Student: The target is an Lrp/AsnC family transcriptional regulator from Bacteroidota. Its site comprises a helical stretch and a neighbouring strand.

The target sequence: MLKLDTTDYRILEMLQENAKLTTKEVAGELGLSITPVYERIKRLERHKIILKHVALVDRKKIGKNLIGFCNVSLNQHSKDNLLKFEQDVVQFNEVLECYHITGKFDYMIKIAVEDMEAYHKFTYHHLATLDNVGNVHTVFAMNDIKYSTAYSVT

The starting minibinder: MRFRIEIVPVNGDPRSRVARLYVNGRLVFRIAATYDPETGALAFEVDFPRRPRGSARAIERGFRRAVRLLLRLVREGEGDDDLVIEYEDDD

Tutor: All structures and changes in binding here are predicted, not measured. Replacements are always in the binder, and residues numbered above 100 are the target's. The starting design is the current lead until a step improves on it.

Student: How does changing leucine 42 to isoleucine and isoleucine 59 to threonine affect recognition of the target?

Tutor: Predicted recognition looks essentially the same. Either side chain at strand position 42 only grazes Met142, and Thr59, in the binder's helix, still rests against Tyr124 despite being smaller and more polar.

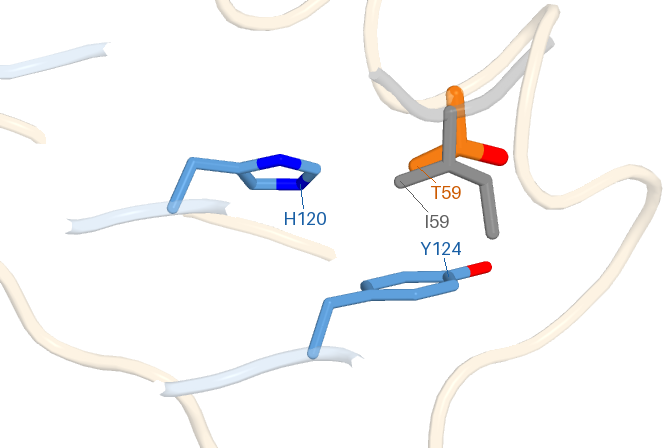
Isoleucine 59 to threonine near His120 and Tyr124, with the old side chain gray, the new one orange and target residues blue. Each close-up shows one of several predicted models, with close polar atoms joined by dashes; the text goes by what most predictions agree on, which may be fewer bonds.

Student: Does phenylalanine 48 to asparagine, with arginine 64 to histidine, favour or disfavour binding?

Tutor: It disfavours predicted binding. Phe48, on the binder's pairing strand, lies against Tyr119 and Thr123, while helix residue Arg64 forms a salt bridge with Glu117. The variant cannot be placed reliably, so blaming the lost ring or the lost charge remains a guess.

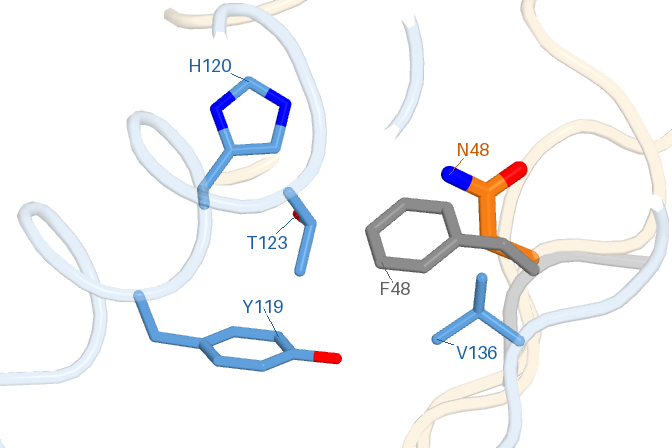
Phenylalanine 48 to asparagine, with target Tyr119, His120, Thr123 and Val136.

Student: Would arginine 51 to lysine hurt the binder's grip?

Tutor: No, binding is expected to hold steady. This loop arginine just brushes Ala128 and Thr129. Lysine keeps the positive charge and settles against Ala128, while Phe48 trades Tyr119 for Ala128.

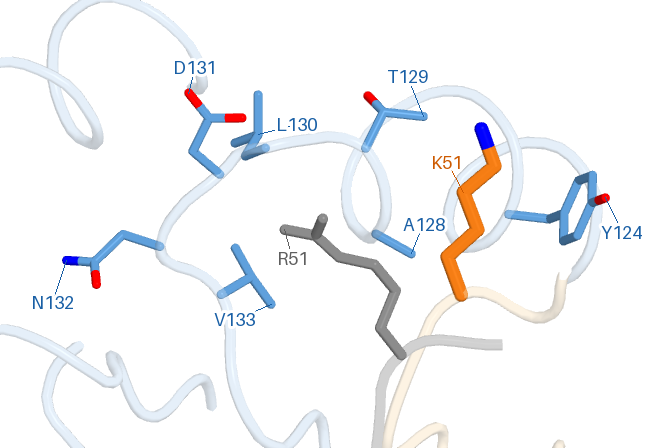
Arginine 51 to lysine, with target Tyr124 and Ala128 through Val133.

Student: Does arginine 64 to glutamine bring stronger binding than the current lead's?

Tutor: No, modelled binding matches it. The salt bridge with Glu117 gives way to a hydrogen bond and packing with the same residue, which may compensate.

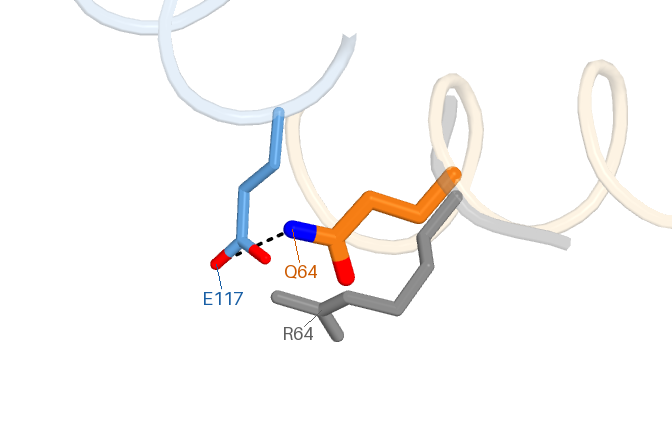
Arginine 64 to glutamine beside target Glu117.

Student: Does leucine 42 to phenylalanine make a better or a worse binder?

Tutor: Neither; it is predicted to stay comparable. Like leucine, the ring hardly reaches Met142, so its extra hydrophobic surface probably goes unused.

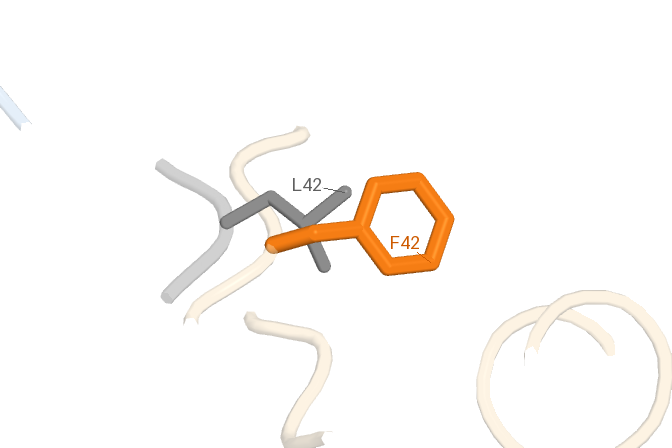
Leucine 42 to phenylalanine, with no target residue near enough to draw.

Student: Is binding worse with phenylalanine 44 to proline and glutamate 60 to tryptophan?

Tutor: Yes, it is computed to be worse. In the current lead, Phe44 meets Phe140, and helix residue Glu60 lies against His120 and Lys121. No dependable pose emerges for the variant. Proline lacks a backbone NH and may disrupt the strand, though the bulky tryptophan could also be responsible.

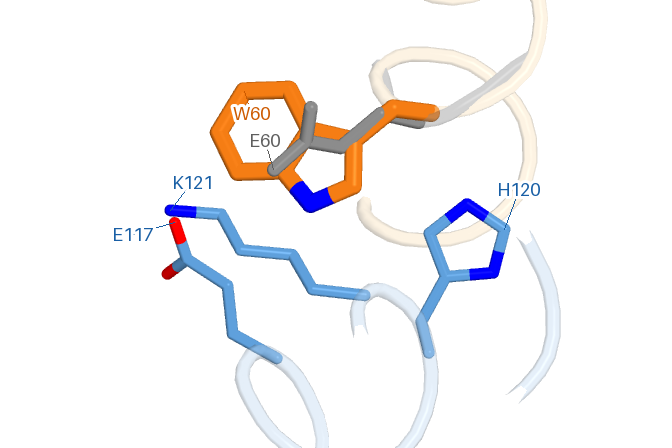
Glutamate 60 to tryptophan, with target Glu117, His120 and Lys121.

Student: What do isoleucine 59 to valine and glutamate 60 to leucine do to recognition?

Tutor: It looks essentially unchanged in the prediction. Valine keeps the Tyr124 contact, and leucine still touches His120 and Lys121. Removing the negative charge near Glu117 brings no evident gain in this pairing.

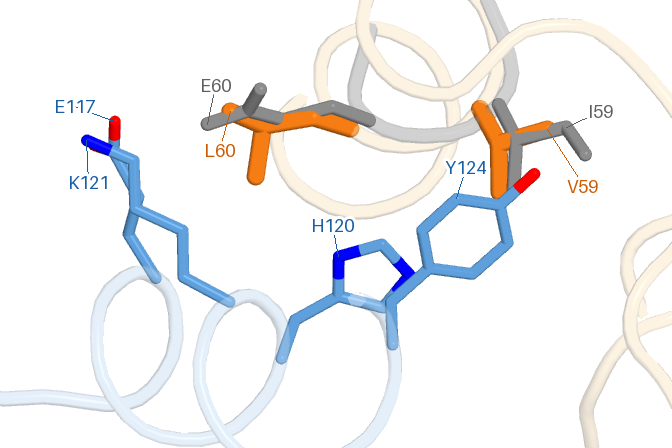
Glutamate 60 to leucine and isoleucine 59 to valine, with target Glu117, His120, Lys121 and Tyr124.

Student: Is binding favoured or disfavoured by arginine 26 to leucine with arginine 51 to lysine?

Tutor: Neither, as modelled. Strand position 26 makes no lasting target contact either way. Lys51 now hydrogen-bonds to the backbone of Ala128 and Leu130, but such bonds may merely replace those with water.

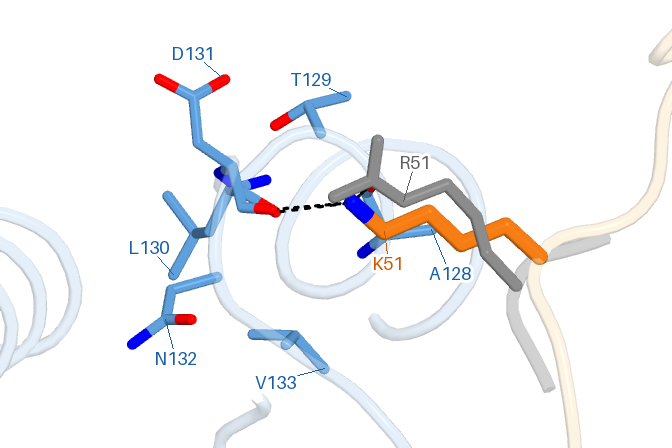
Arginine 51 to lysine beside target Ala128 through Val133.

Student: Would phenylalanine 29 to tyrosine hurt the grip?

Tutor: No, it is predicted to improve it greatly, and this becomes the current lead. Phe29, on the binder's third strand, has no consistent target contact. Tyrosine rests on His120 and hydrogen-bonds to His120 and Thr123, so its hydroxyl probably anchors the ring to the target helix. Elsewhere, Arg51 gains a bond to the Tyr124 backbone, and Val67 reaches Met116.

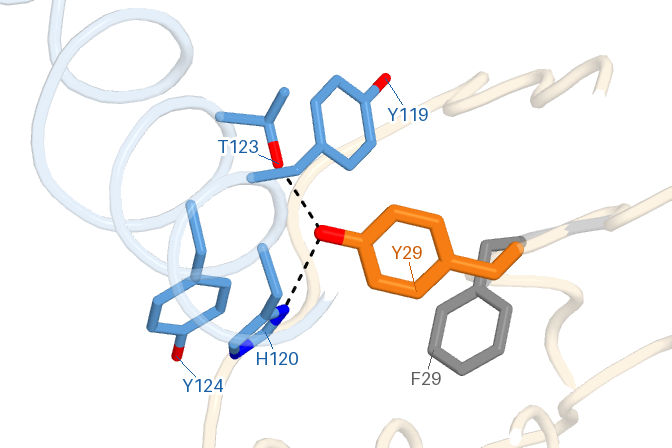
Phenylalanine 29 to tyrosine, with target Tyr119, His120, Thr123 and Tyr124.

Student: Do alanine 41 to tyrosine and phenylalanine 63 to glutamine strengthen binding?

Tutor: No, predicted binding weakens sharply. Strand position 41 skims Met142 either way. Helix residue Phe63 covers Met116 and His120, whereas glutamine hydrogen-bonds to Tyr124, and the binder shifts. Lost aromatic packing is a plausible cause, though this step does not isolate it.

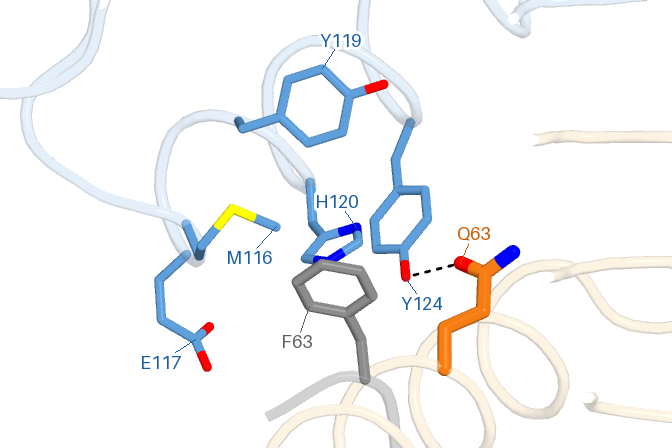
Phenylalanine 63 to glutamine, with target Met116, His120 and Tyr124.

Student: Is the binder better or worse with proline 52 to isoleucine?

Tutor: Worse, by the prediction. Both loop residues touch Tyr124, although Glu45 loses a hydrogen bond to His137. The local contacts leave the decline unexplained.

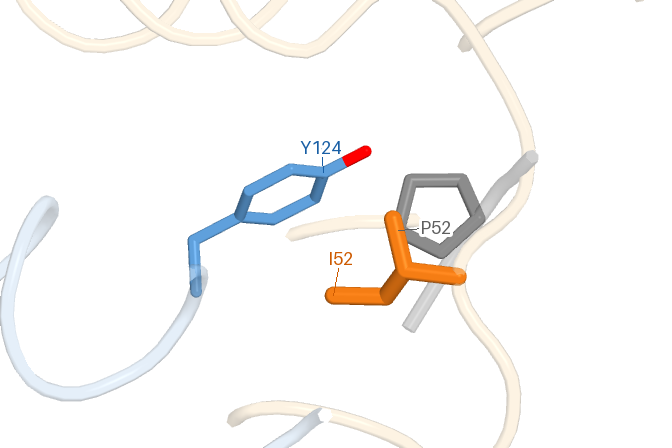
Proline 52 to isoleucine beside target Tyr124.

Student: Is phenylalanine 44 to isoleucine, with phenylalanine 63 to tryptophan, worse than the current lead?

Tutor: No, modelled binding is better, and both replacements carry forward. Ile44 preserves the contacts with Met116 and Phe140. Trp63 keeps Met116 and His120, adds Tyr119, and hydrogen-bonds to the Met116 backbone. A larger ring with an NH donor seems to suit this spot, but the gain belongs to the pair.

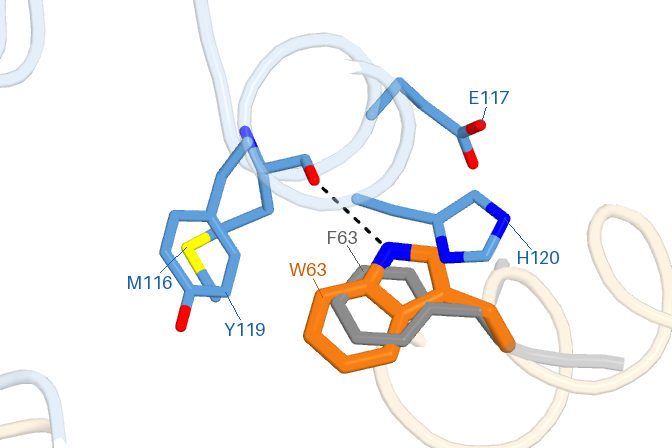
Phenylalanine 63 to tryptophan, with target Met116, Glu117, Tyr119 and His120.

Student: How does proline 52 to alanine affect recognition?

Tutor: Computed recognition stays about the same. Proline's packing against Tyr124 is exchanged for a hydrogen bond from alanine's backbone, suggesting that the proline ring is dispensable.

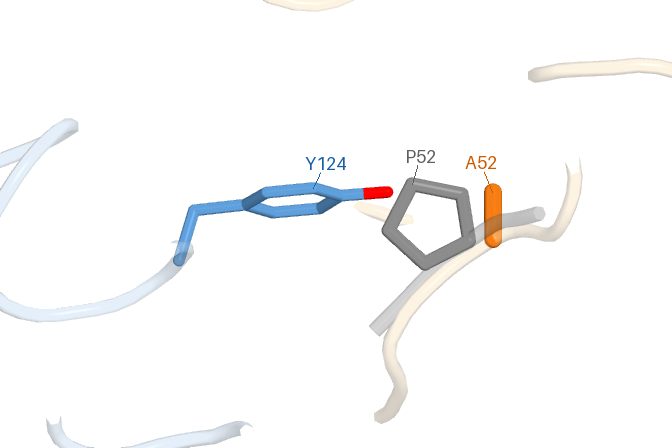
Proline 52 to alanine beside target Tyr124.

Student: Does phenylalanine 48 to arginine favour or disfavour binding?

Tutor: It disfavours binding in the prediction. Arginine keeps the backbone pairing and packing with Val136, loses packing against Ala128, and hydrogen-bonds to the backbone of Thr123 and Gly134. Those bonds may not repay the cost of putting a charge where a hydrophobic ring sits.

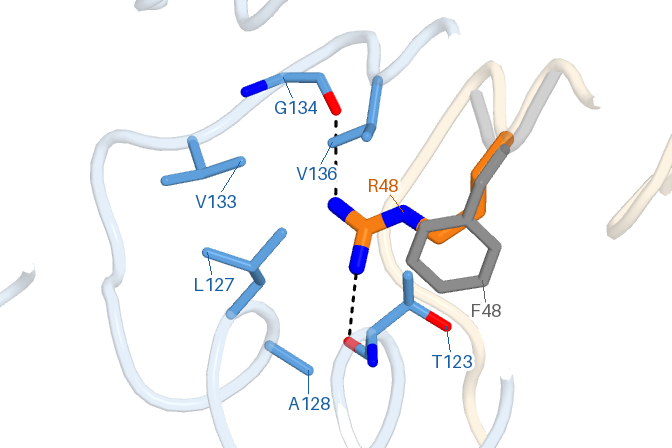
Phenylalanine 48 to arginine, with target Thr123, Ala128, Gly134 and Val136.

Student: Would proline 49 to phenylalanine hurt the grip?

Tutor: No, a large improvement is predicted, making this the current lead. Both loop residues only graze Gly134 and Asn135, while Tyr29 switches from hydrogen bonding to packing with Thr123. These contacts do not account for the gain; perhaps removing proline relaxes the backbone beside the pairing strand.

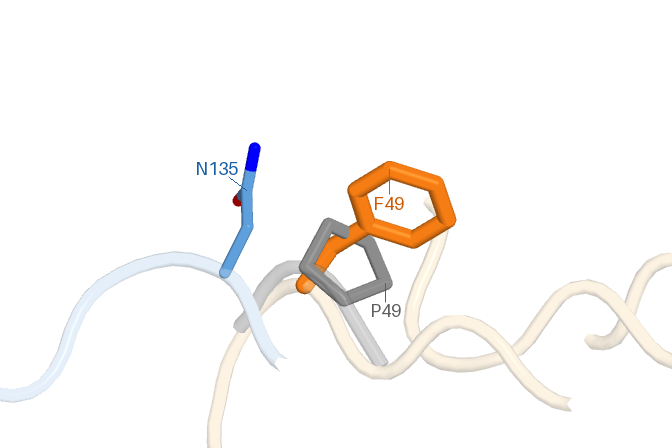
Proline 49 to phenylalanine beside target Asn135.

Student: Do aspartate 47 to phenylalanine and glutamate 60 to tyrosine bring stronger binding?

Tutor: No, computed binding is far weaker. Strand position 47 still touches His137 but loses its hydrogen bond there. Tyr60 bonds to Glu117, yet the salt bridges from Glu60 to Lys121 and from Arg64 to Glu117 disappear. These polar losses probably matter, though either replacement could dominate.

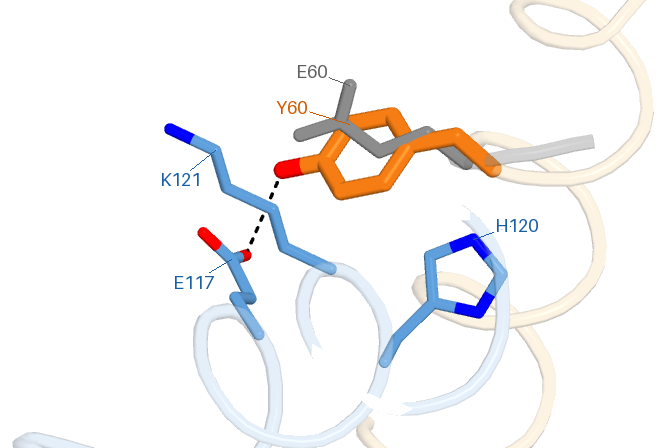
Glutamate 60 to tyrosine, with target Glu117, His120 and Lys121.

Student: Do aspartate 47 to histidine and tryptophan 63 to glutamate make a better or a worse binder?

Tutor: A far worse one, as modelled. Position 47 moves from His137 to Asn135, and position 63 leaves Met116, Tyr119 and His120 for Tyr124. The binder shifts, and Tyr29 loses His120 and Thr123. As with glutamine, a polar, nonaromatic residue at 63 may dislodge it, but again a second replacement clouds the cause.

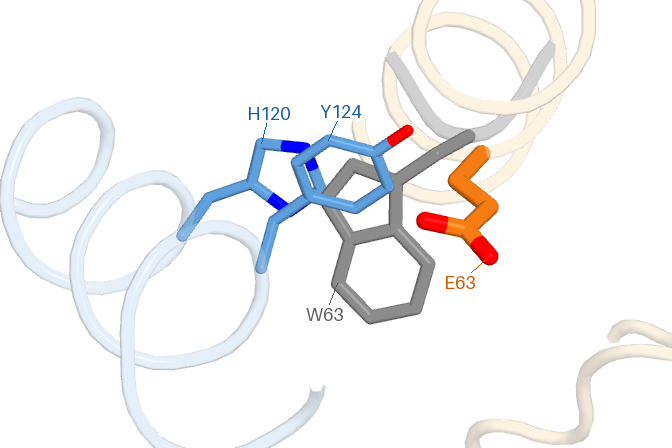
Tryptophan 63 to glutamate near target His120 and Tyr124, with the old binder overlaid on the new pose.

Student: Which design is best overall?

Tutor: The one carrying Tyr29, Ile44, Phe49 and Trp63, which has a confidently modelled interface and far better predicted binding than the start.

Its sequence: MRFRIEIVPVNGDPRSRVARLYVNGRLVYRIAATYDPETGALAIEVDFFRRPRGSARAIERGWRRAVRLLLRLVREGEGDDDLVIEYEDDD

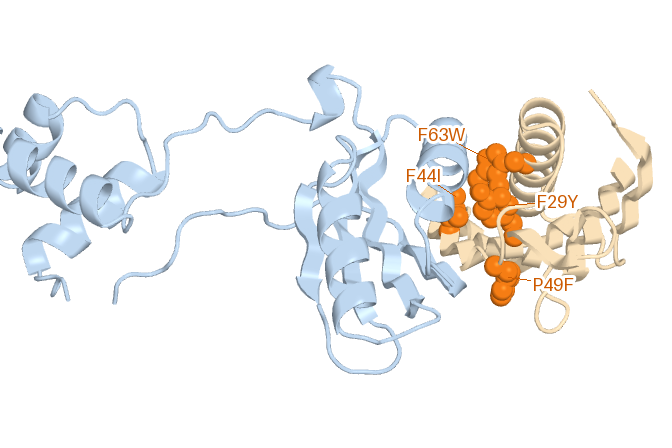
The final complex, with the target pale blue, the binder pale orange and side chains differing from the start as orange spheres.

Student: What does this target want from a binder?

Tutor: Against the target helix, the predictions favour aromatics that also hydrogen-bond: Tyr29 at His120, and Trp63, alongside Ile44, at Met116. Along the target strand, they favour backbone pairing through Val46 and Phe48, with hydrophobic side chains at 44, 46 and 48, followed by phenylalanine rather than proline at 49. Asp47, Glu60 and Arg64 supply polar partners for His137, Lys121 and Glu117, although the starting design tolerates leucine at 60 and glutamine at 64. Positions 42, 51 and 59 also show some latitude.

The predictions argue against arginine at 48 and isoleucine at 52. Less directly, paired replacements caution against proline at 44, losing Asp47, large aromatics at 60, and glutamine or glutamate at 63.